Designing a minibinder for the phosphatase SixA

The site on the bacterial phosphohistidine phosphatase SixA mixes greasy side chains with charged ones, across strands, helices and loops. A binder must cover the nonpolar surface while compensating any polar group it takes away from water. The structures and binding outcomes described here all come from computer prediction, not from experiment.

Target sequence: MLLYLFRHGVAIDPADPECPPDAERPLTREGIEKTRLAARGLRKLGVKPDLILSSPLVRAIETAEIVARELGWAKEKIHRTAALEPDSDPAELLKELARLKKESVLCAGHAPHLDELIARAVGVRVAFTGLKKAGAACLEFASPASSRGVLLWLLPPKVLRQLEG

Starting binder, 89 residues: RRRRRRISFSARDDDIHFRIEEEDEDGDERRVYQAAFPDYRKYGLPKSVVKEVIRAFLEFAREEGLDGELSDDDRRAAEAFLAEPDDDD

Modelled complex:
Amino acid sequence: MLLYLFRHGVAIDPADPECPPDAERPLTREGIEKTRLAARGLRKLGVKPDLILSSPLVRAIETAEIVARELGWAKEKIHRTAALEPDSDPAELLKELARLKKESVLCAGHAPHLDELIARAVGVRVAFTGLKKAGAACLEFASPASSRGVLLWLLPPKVLRQLEG
Amino acid sequence: RRRRRRISFSARDDDIHFRIEEEDEDGDERRVYQAAFPDYRKYGLPKSVVKEVIRAFLEFAREEGLDGELSDDDRRAAEAFLAEPDDDD
């Protein structure tokens, strides 16, 4: 399985006195544009997932919708899972992925959960990555729940945007 | 605080690896960025696209002030890889 991890784009600042409840924080205008450009970078890399999963939080869903559009997917084919929520156990997502039997999956999620997932996947006890908003990573597994993954790439959003779609 | 920075590049046949590692002096915060293509043709990537990723990474490192940590040997290897003809040449 190829597993693509995409951290949601820039959302409204939680310290903003007008900030809605955390689950409802939307992407900013700049966050939408930078996410769109980063998704075009994924298209240039030939990213073609069999399935798109997202955290149910608004900022992740909006990110997944932008990515889906740039990759040529219909947004109604995005599947939500609580296993991508910020406070989720990374092991639960890996179990879910193993049950899906897909060749490639793209997940829209959150830090630090995505960094903890990468560490667990490669067999490291302490997170060693700092995935940026609208940044992405790719892992390769023989089996997500029962084998160690290999981190193929982890690209900052600036690198993705520079690839031109 | 200044962050410690390490950058490496290697290219051997279809095995391309670029890695940037940055952590503070205490080791409390770490960032890793990499592009590892152990056989980029296996992933359906033309050589031209891999070269674009490497160019974008070099530019990112330069803009972030990280490129000074790239050894002369690794810099020469990156320049040699980028100068190779594309797959369709």

The binder meets SixA through its third strand, its first helix and the loop between them. Every replacement is in the binder, and each round is built on and compared with the current lead, initially the starting design.

1. Q: What happens with Gln34→Met in the third strand, Tyr43→Phe in the loop and Glu64→Tyr in the helix? A: The modelled interface deteriorates. Met34 cannot make glutamine's side-chain hydrogen bond to the backbone of target Leu151. Phe43 lacks the hydroxyl that bonded to target Glu140, and Tyr64 gives up a salt bridge to target Lys158. Binder Lys42 also loses its bridge to Glu140. Any of these polar losses could matter.

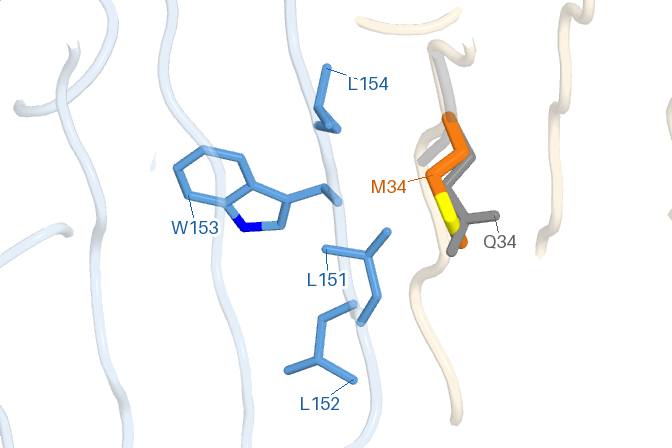
Gln34→Met beside target Leu151 to Leu154, with the old side chain gray, the new one orange and target residues blue. Dashes in these pictures mark polar contacts in a single prediction; the text counts only contacts that most of the models share.

2. Q: What does Gln34→Arg do alone? A: It is predicted to destabilize the complex. Like glutamine, arginine lies against target Leu151, hydrogen-bonds to its backbone and pairs main chains with target Leu154. The contacts leave the result unexplained, though a charge may be costly on this nonpolar patch.

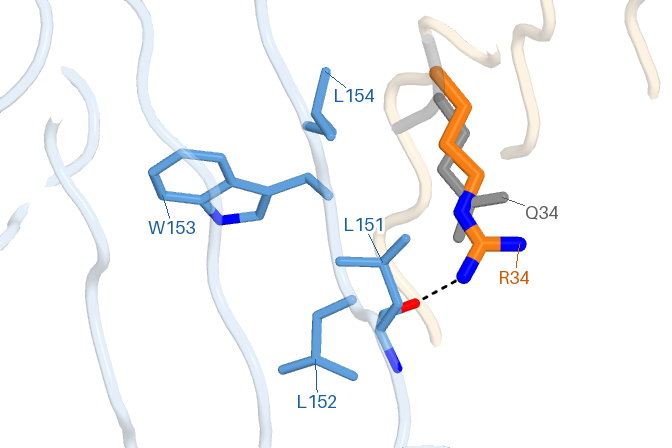
Gln34→Arg with target Leu151 to Leu154.

3. Q: How do Val32→Thr and Ala36→Gln in the strand fare with Phe60→Trp in the helix? A: Together they make the modelled interface deteriorate. Thr32 trades valine's packing against target Phe128 for a backbone hydrogen bond. Gln36 and Trp60 keep their predecessors' partners, while binder Lys42 loses its bridge to target Glu140. No single cause is isolated.

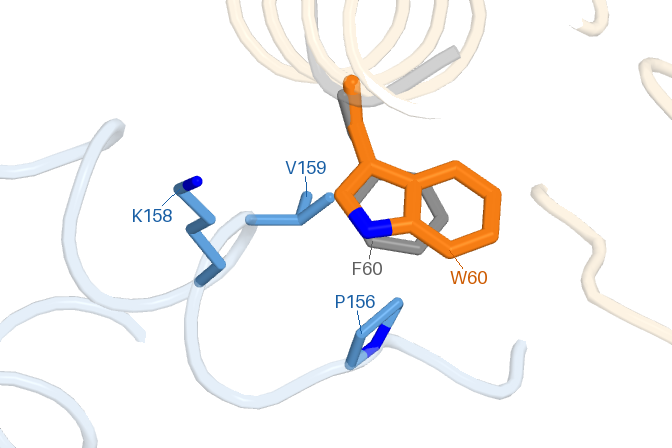
Phe60→Trp with target Pro156, Lys158 and Val159.

4. Q: What follows from Arg30→Phe and Gln34→Arg in the strand, plus Phe57→Trp in the helix? A: The prediction is a destabilized complex. Positions 30 and 34 keep their contacts. However, Phe57 rested on target Leu155, Pro156 and Val159, whereas Trp57 only grazes Val159, suggesting a poor fit for the larger ring. Arg34 was already unfavorable alone.

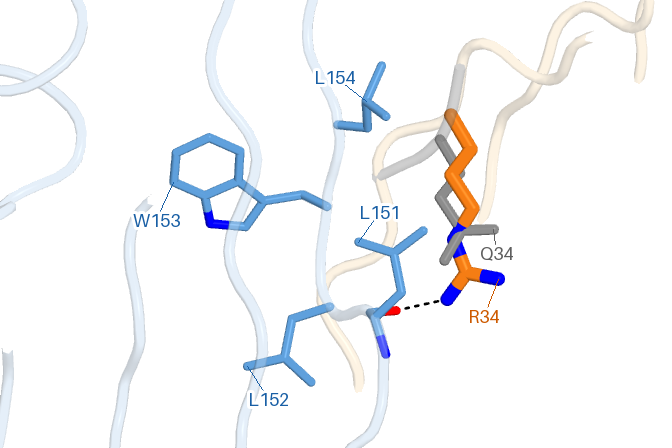
Gln34→Arg with target Leu151 to Leu154.

5. Q: What about Ala35→Pro in the strand, with Ala56→Leu and Phe57→Ile in the helix? A: The modelled interface deteriorates. Pro35 gains contact with target Leu155 and Leu56 with target Leu163, but Ile57 retains only target Pro156. Binder Ala36 loses its backbone hydrogen bond to target Leu152, perhaps because the neighboring proline distorts the strand.

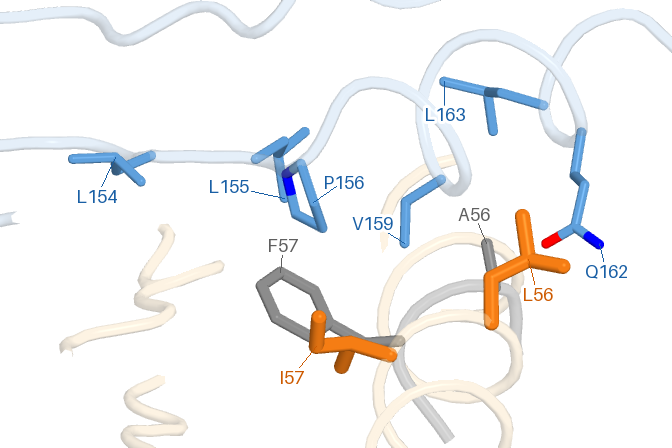
Ala56→Leu and Phe57→Ile with target Leu155, Pro156, Val159, Gln162 and Leu163.

6. Q: How does the binder respond to Asp15→Val in its second strand, with Val32→Glu and Ala35→Ile in its third? A: This set is predicted to destabilize the complex. Position 15 stays off the interface, position 35 still only brushes SixA, and Glu32 lies against target Phe128 as valine did. Contacts offer no explanation, although a carboxylate is a less natural partner for that ring.

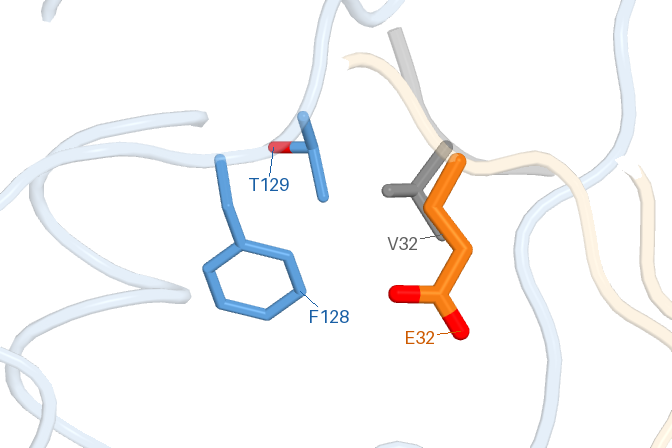
Val32→Glu with target Phe128 and Thr129.

7. Q: What does Phe57→Met do alone in the helix? A: The modelled interface improves, and this becomes the current lead. Methionine keeps target Leu155 and Val159 but lets go of Pro156. Binder Gln34 gains a hydrogen bond to the backbone of target Leu152, though it stops packing against Leu151, and binder Phe60 leaves target Lys158. A flexible, unbranched side chain may let the strand settle better.

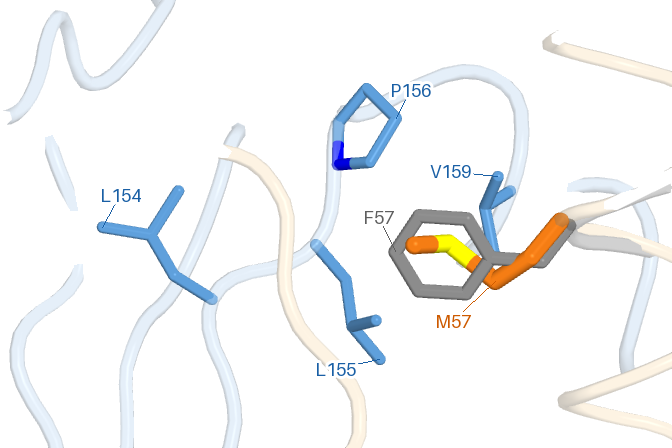
Phe57→Met with target Leu154, Leu155, Pro156 and Val159.

8. Q: What comes of Ala11→Ser in the first strand, Ala36→Asp in the third and Phe60→Tyr in the helix? A: The modelled interface is essentially unchanged, and the lead stays. Ser11 makes no lasting contact. Asp36 keeps the backbone bond to target Leu152 but loses the packing, while Tyr60 adds contact with target Lys158. Gains and losses may cancel.

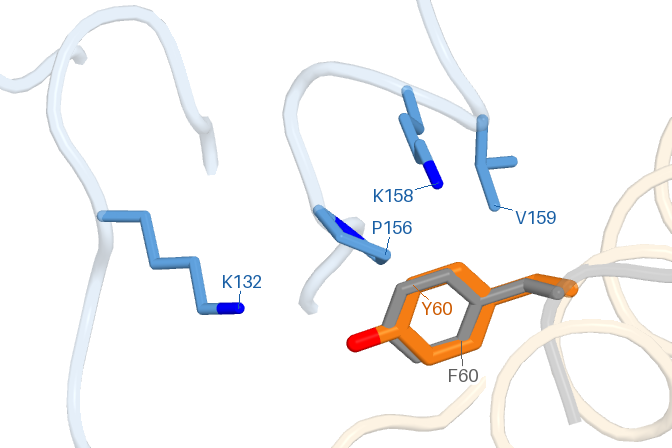
Phe60→Tyr with target Lys132, Pro156, Lys158 and Val159.

9. Q: And Ala11→Ser with Tyr33→Glu in the third strand and Glu52→Lys in the helix? A: These are predicted to destabilize the complex. Ser11 again sits apart. Glu33 keeps target Pro156 but loses Leu154. Lys52 exchanges a salt bridge with target Lys44 for packing against it and a hydrogen bond to the backbone of target Leu163. Binder Lys42 and Glu63 also lose bridges, to target Glu140 and Lys158, so the combined loss of charge pairs may be responsible.

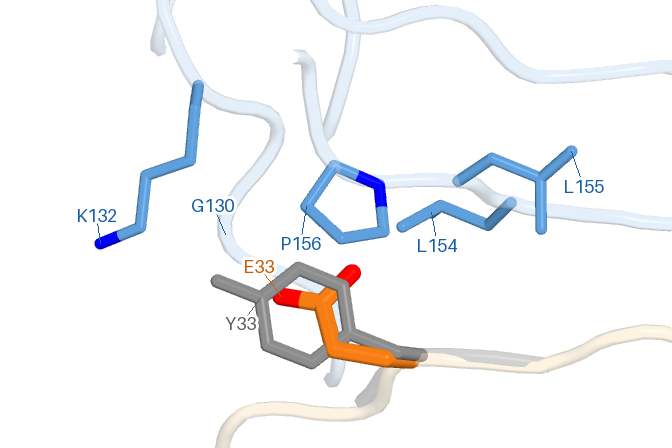
Tyr33→Glu with target Lys132, Leu154 and Pro156.

10. Q: What is the effect of Arg30→Glu in the strand, with Lys42→Asn and Leu45→Phe in the loop? A: The modelled interface deteriorates sharply. Glu30 largely withdraws from target Phe128, neutral Asn42 loses the bridge to target Glu140, and Phe45 scarcely reaches the target's own Leu45. Binder Phe37 and Tyr43 shed nonpolar contacts too, suggesting that the whole loop region loosens.

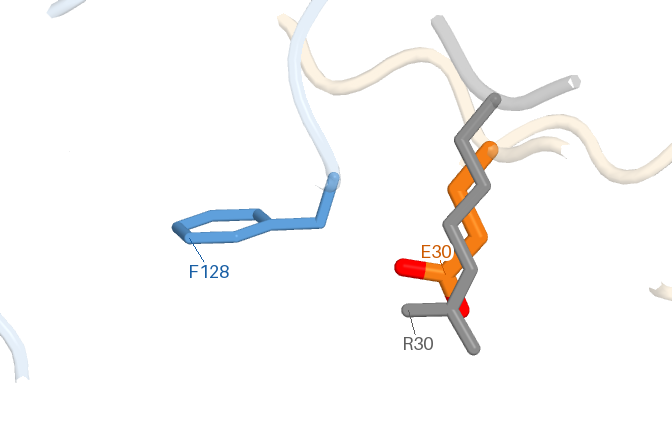
Arg30→Glu with target Phe128.

11. Q: How does Lys42→Glu in the loop fare with Glu59→Arg and Phe60→Leu in the helix? A: The combination is predicted to destabilize the complex greatly. Arg59 gains a hydrogen bond to target Gln162, and Leu60 keeps target Pro156 and Val159. Glu42, however, loses the bridge to target Glu140, and binder Phe37 leaves target Trp153. Repulsion between the two glutamates is a plausible contributor.

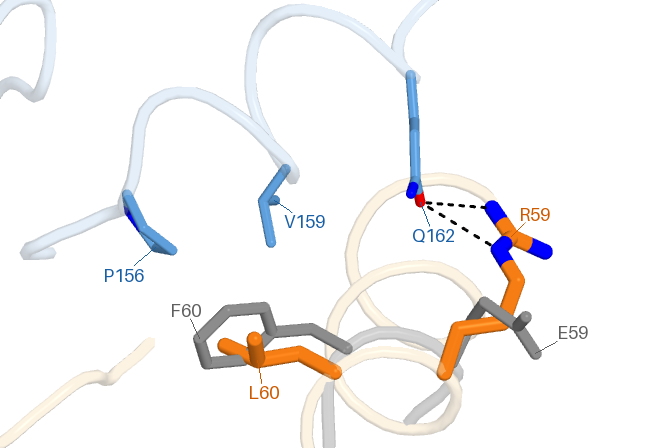
Phe60→Leu and Glu59→Arg with target Pro156, Val159 and Gln162.

12. Q: What happens when Tyr33→Glu and Ala36→Asp in the strand join Tyr43→Arg in the loop? A: The modelled interface improves, and all three enter the current lead. Arg43 gives up tyrosine's packing but takes over the salt bridge to target Glu140 from binder Lys42. Glu33 keeps only target Pro156, and Asp36 preserves both contacts with target Leu152. Binder Phe37 and Val49 now reach target Leu45. Arginine's charge pairing is an appealing explanation, but it is not tested alone.

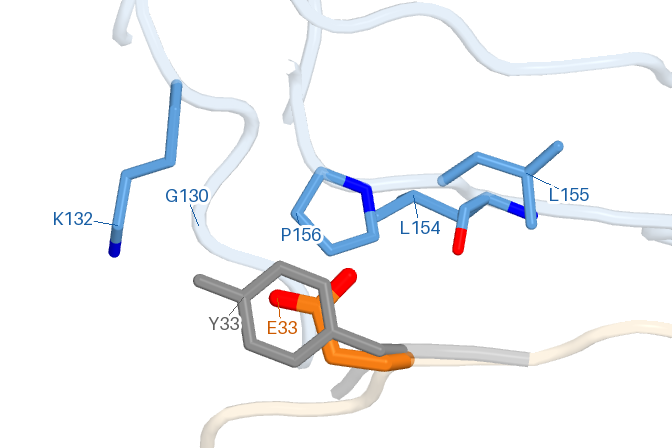
Tyr33→Glu with target Lys132, Leu154 and Pro156.

13. Q: What about Glu33→Val and Ala35→Leu in the strand, with Phe60→Ala in the helix? A: The modelled interface deteriorates severely. No reliable bound arrangement emerges, so new contacts cannot be read. Alanine removes the ring that covered target Pro156 and Val159, a plausible cost, but the strand changes may contribute too.

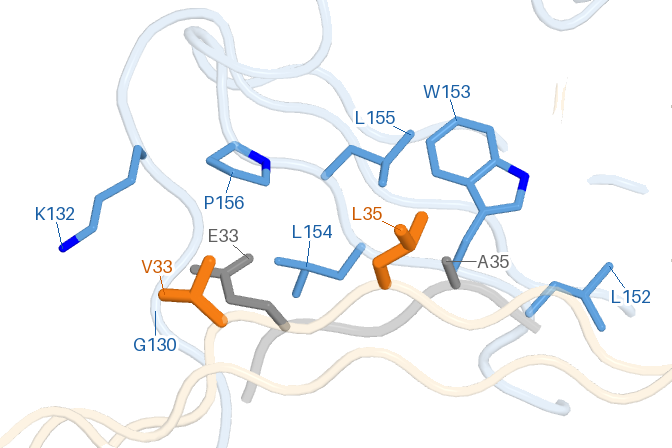
Glu33→Val and Ala35→Leu with target Lys132 and Leu152 to Pro156.

14. Q: What do Glu52→Lys, Phe60→Tyr and Ala61→Leu do together in the helix? A: They are predicted to stabilize the complex and are carried forward. Tyr60 keeps target Pro156 and Val159, adds Lys158 and hydrogen-bonds to target Lys132. That lysine also gains a bridge from binder Glu33 and is no longer close to the like charge of binder Arg31. Binder Glu64 bridges to target Lys158. Lys52 trades its predecessor's salt bridge for packing on target Lys44 and Leu163, while Leu61 makes no steady contact. Lys52 and Tyr60 each appeared earlier without an overall gain, so their surroundings probably matter.

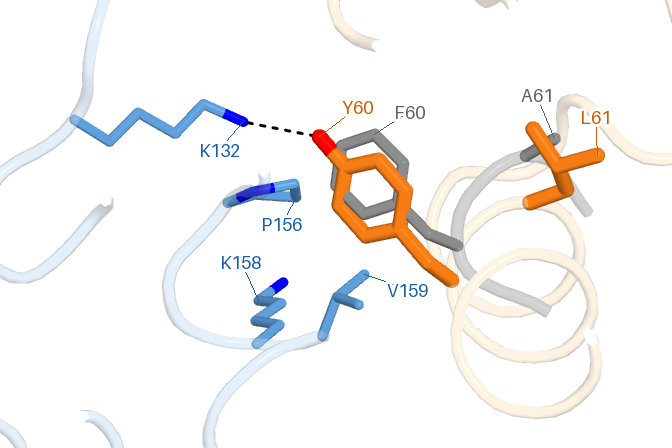
Phe60→Tyr and Ala61→Leu with target Lys132, Pro156, Lys158 and Val159.

15. Q: How do Val32→Met and Asp36→Ile in the strand fare with Leu45→Met in the loop? A: The modelled interface deteriorates. Met32 still lies against target Phe128 but loses the backbone bond that valine makes in the lead. Positions 36 and 45 keep similar contacts. Binder Gln34 loses its bond to target Leu152 and binder Phe37 leaves target Trp153, suggesting poorer seating of the strand.

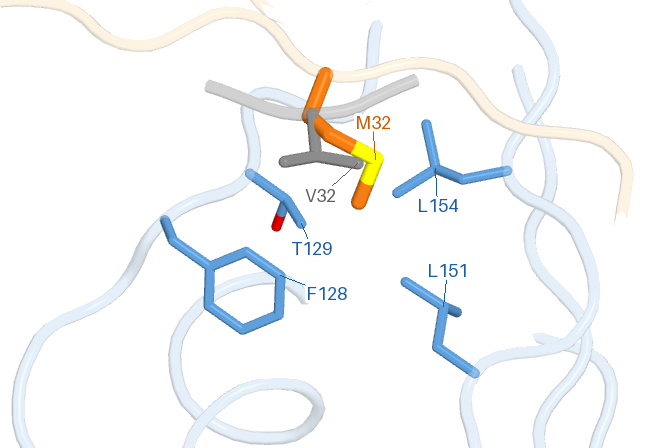
Val32→Met with target Phe128, Thr129, Leu151 and Leu154.

16. Q: What results from Leu45→Phe in the loop, with Glu59→Asp and Glu64→Ala in the helix? A: A destabilized complex is predicted. Positions 45 and 59 remain marginal, only skimming target Leu45 and Gln162. Ala64 cannot keep the salt bridge to target Lys158, the clearest loss and a likely contributor.

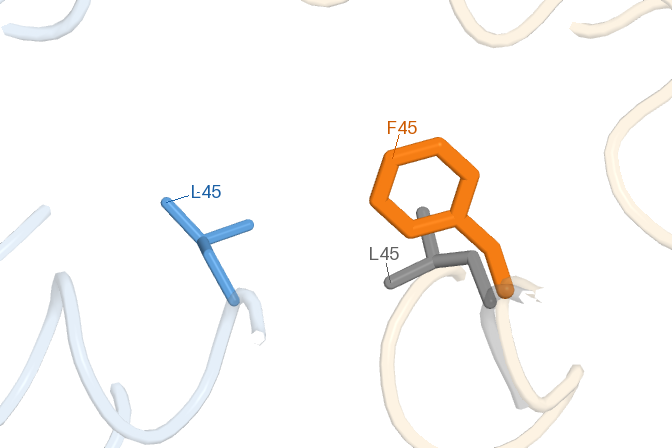
Leu45→Phe with target Leu45.

17. Q: What happens with Arg31→Tyr, Gln34→Tyr and Asp36→Tyr along the strand? A: The modelled interface deteriorates markedly. Tyr31 gains backbone bonds to target Phe128 and Gly130, and Tyr36 reaches target Val150. Yet Tyr34 loses glutamine's hydrogen bonds to the backbones of target Leu151 and Leu152, binder Val32 leaves Phe128, and binder Glu33 parts from target Lys132. The added contacts apparently cannot repay those they displace.

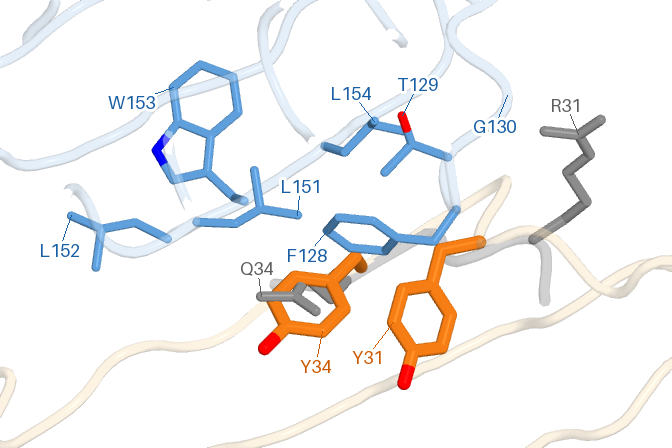
Gln34→Tyr and Arg31→Tyr with target Phe128 to Gly130 and Leu151 to Leu154.

The best design is the lead from round 14, which also carries the replacements of rounds 7 and 12. Its modelled interface is confidently predicted and greatly improved over the start.

Final binder: RRRRRRISFSARDDDIHFRIEEEDEDGDERRVEQADFPDYRKRGLPKSVVKKVIRAMLEYLREEGLDGELSDDDRRAAEAFLAEPDDDD

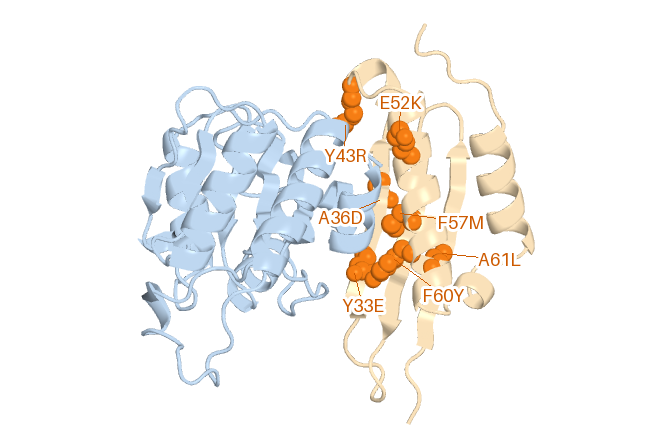
The whole final complex, with the target pale blue, the binder pale orange and side chains that differ from the start as orange spheres.

What does SixA want from a binder? The predictions favor a strand that pairs backbones with target Phe128, Leu152 and Leu154. Along it, they favor compact, nonpolar Val32 and a neutral hydrogen-bonding Gln34, with Phe37 and Pro38 covering target Trp153 and Leu152. On the binder helix, Val49, Val53 and Ala56 supply small nonpolar contacts, flexible Met57 meets target Val159, and Tyr60 offers both a ring for target Pro156 and a hydroxyl for target Lys132. Around this core, the favored design pairs binder Glu33, Arg43 and Glu64 with target Lys132, Glu140 and Lys158, respectively.

The predictions disfavor arginine at binder position 34 and, with less certainty because the changes came in groups, other substitutes for Gln34 or Val32, proline in the strand, tryptophan at 57, alanine at 60, and leaving target Glu140 or Lys158 without an opposite charge.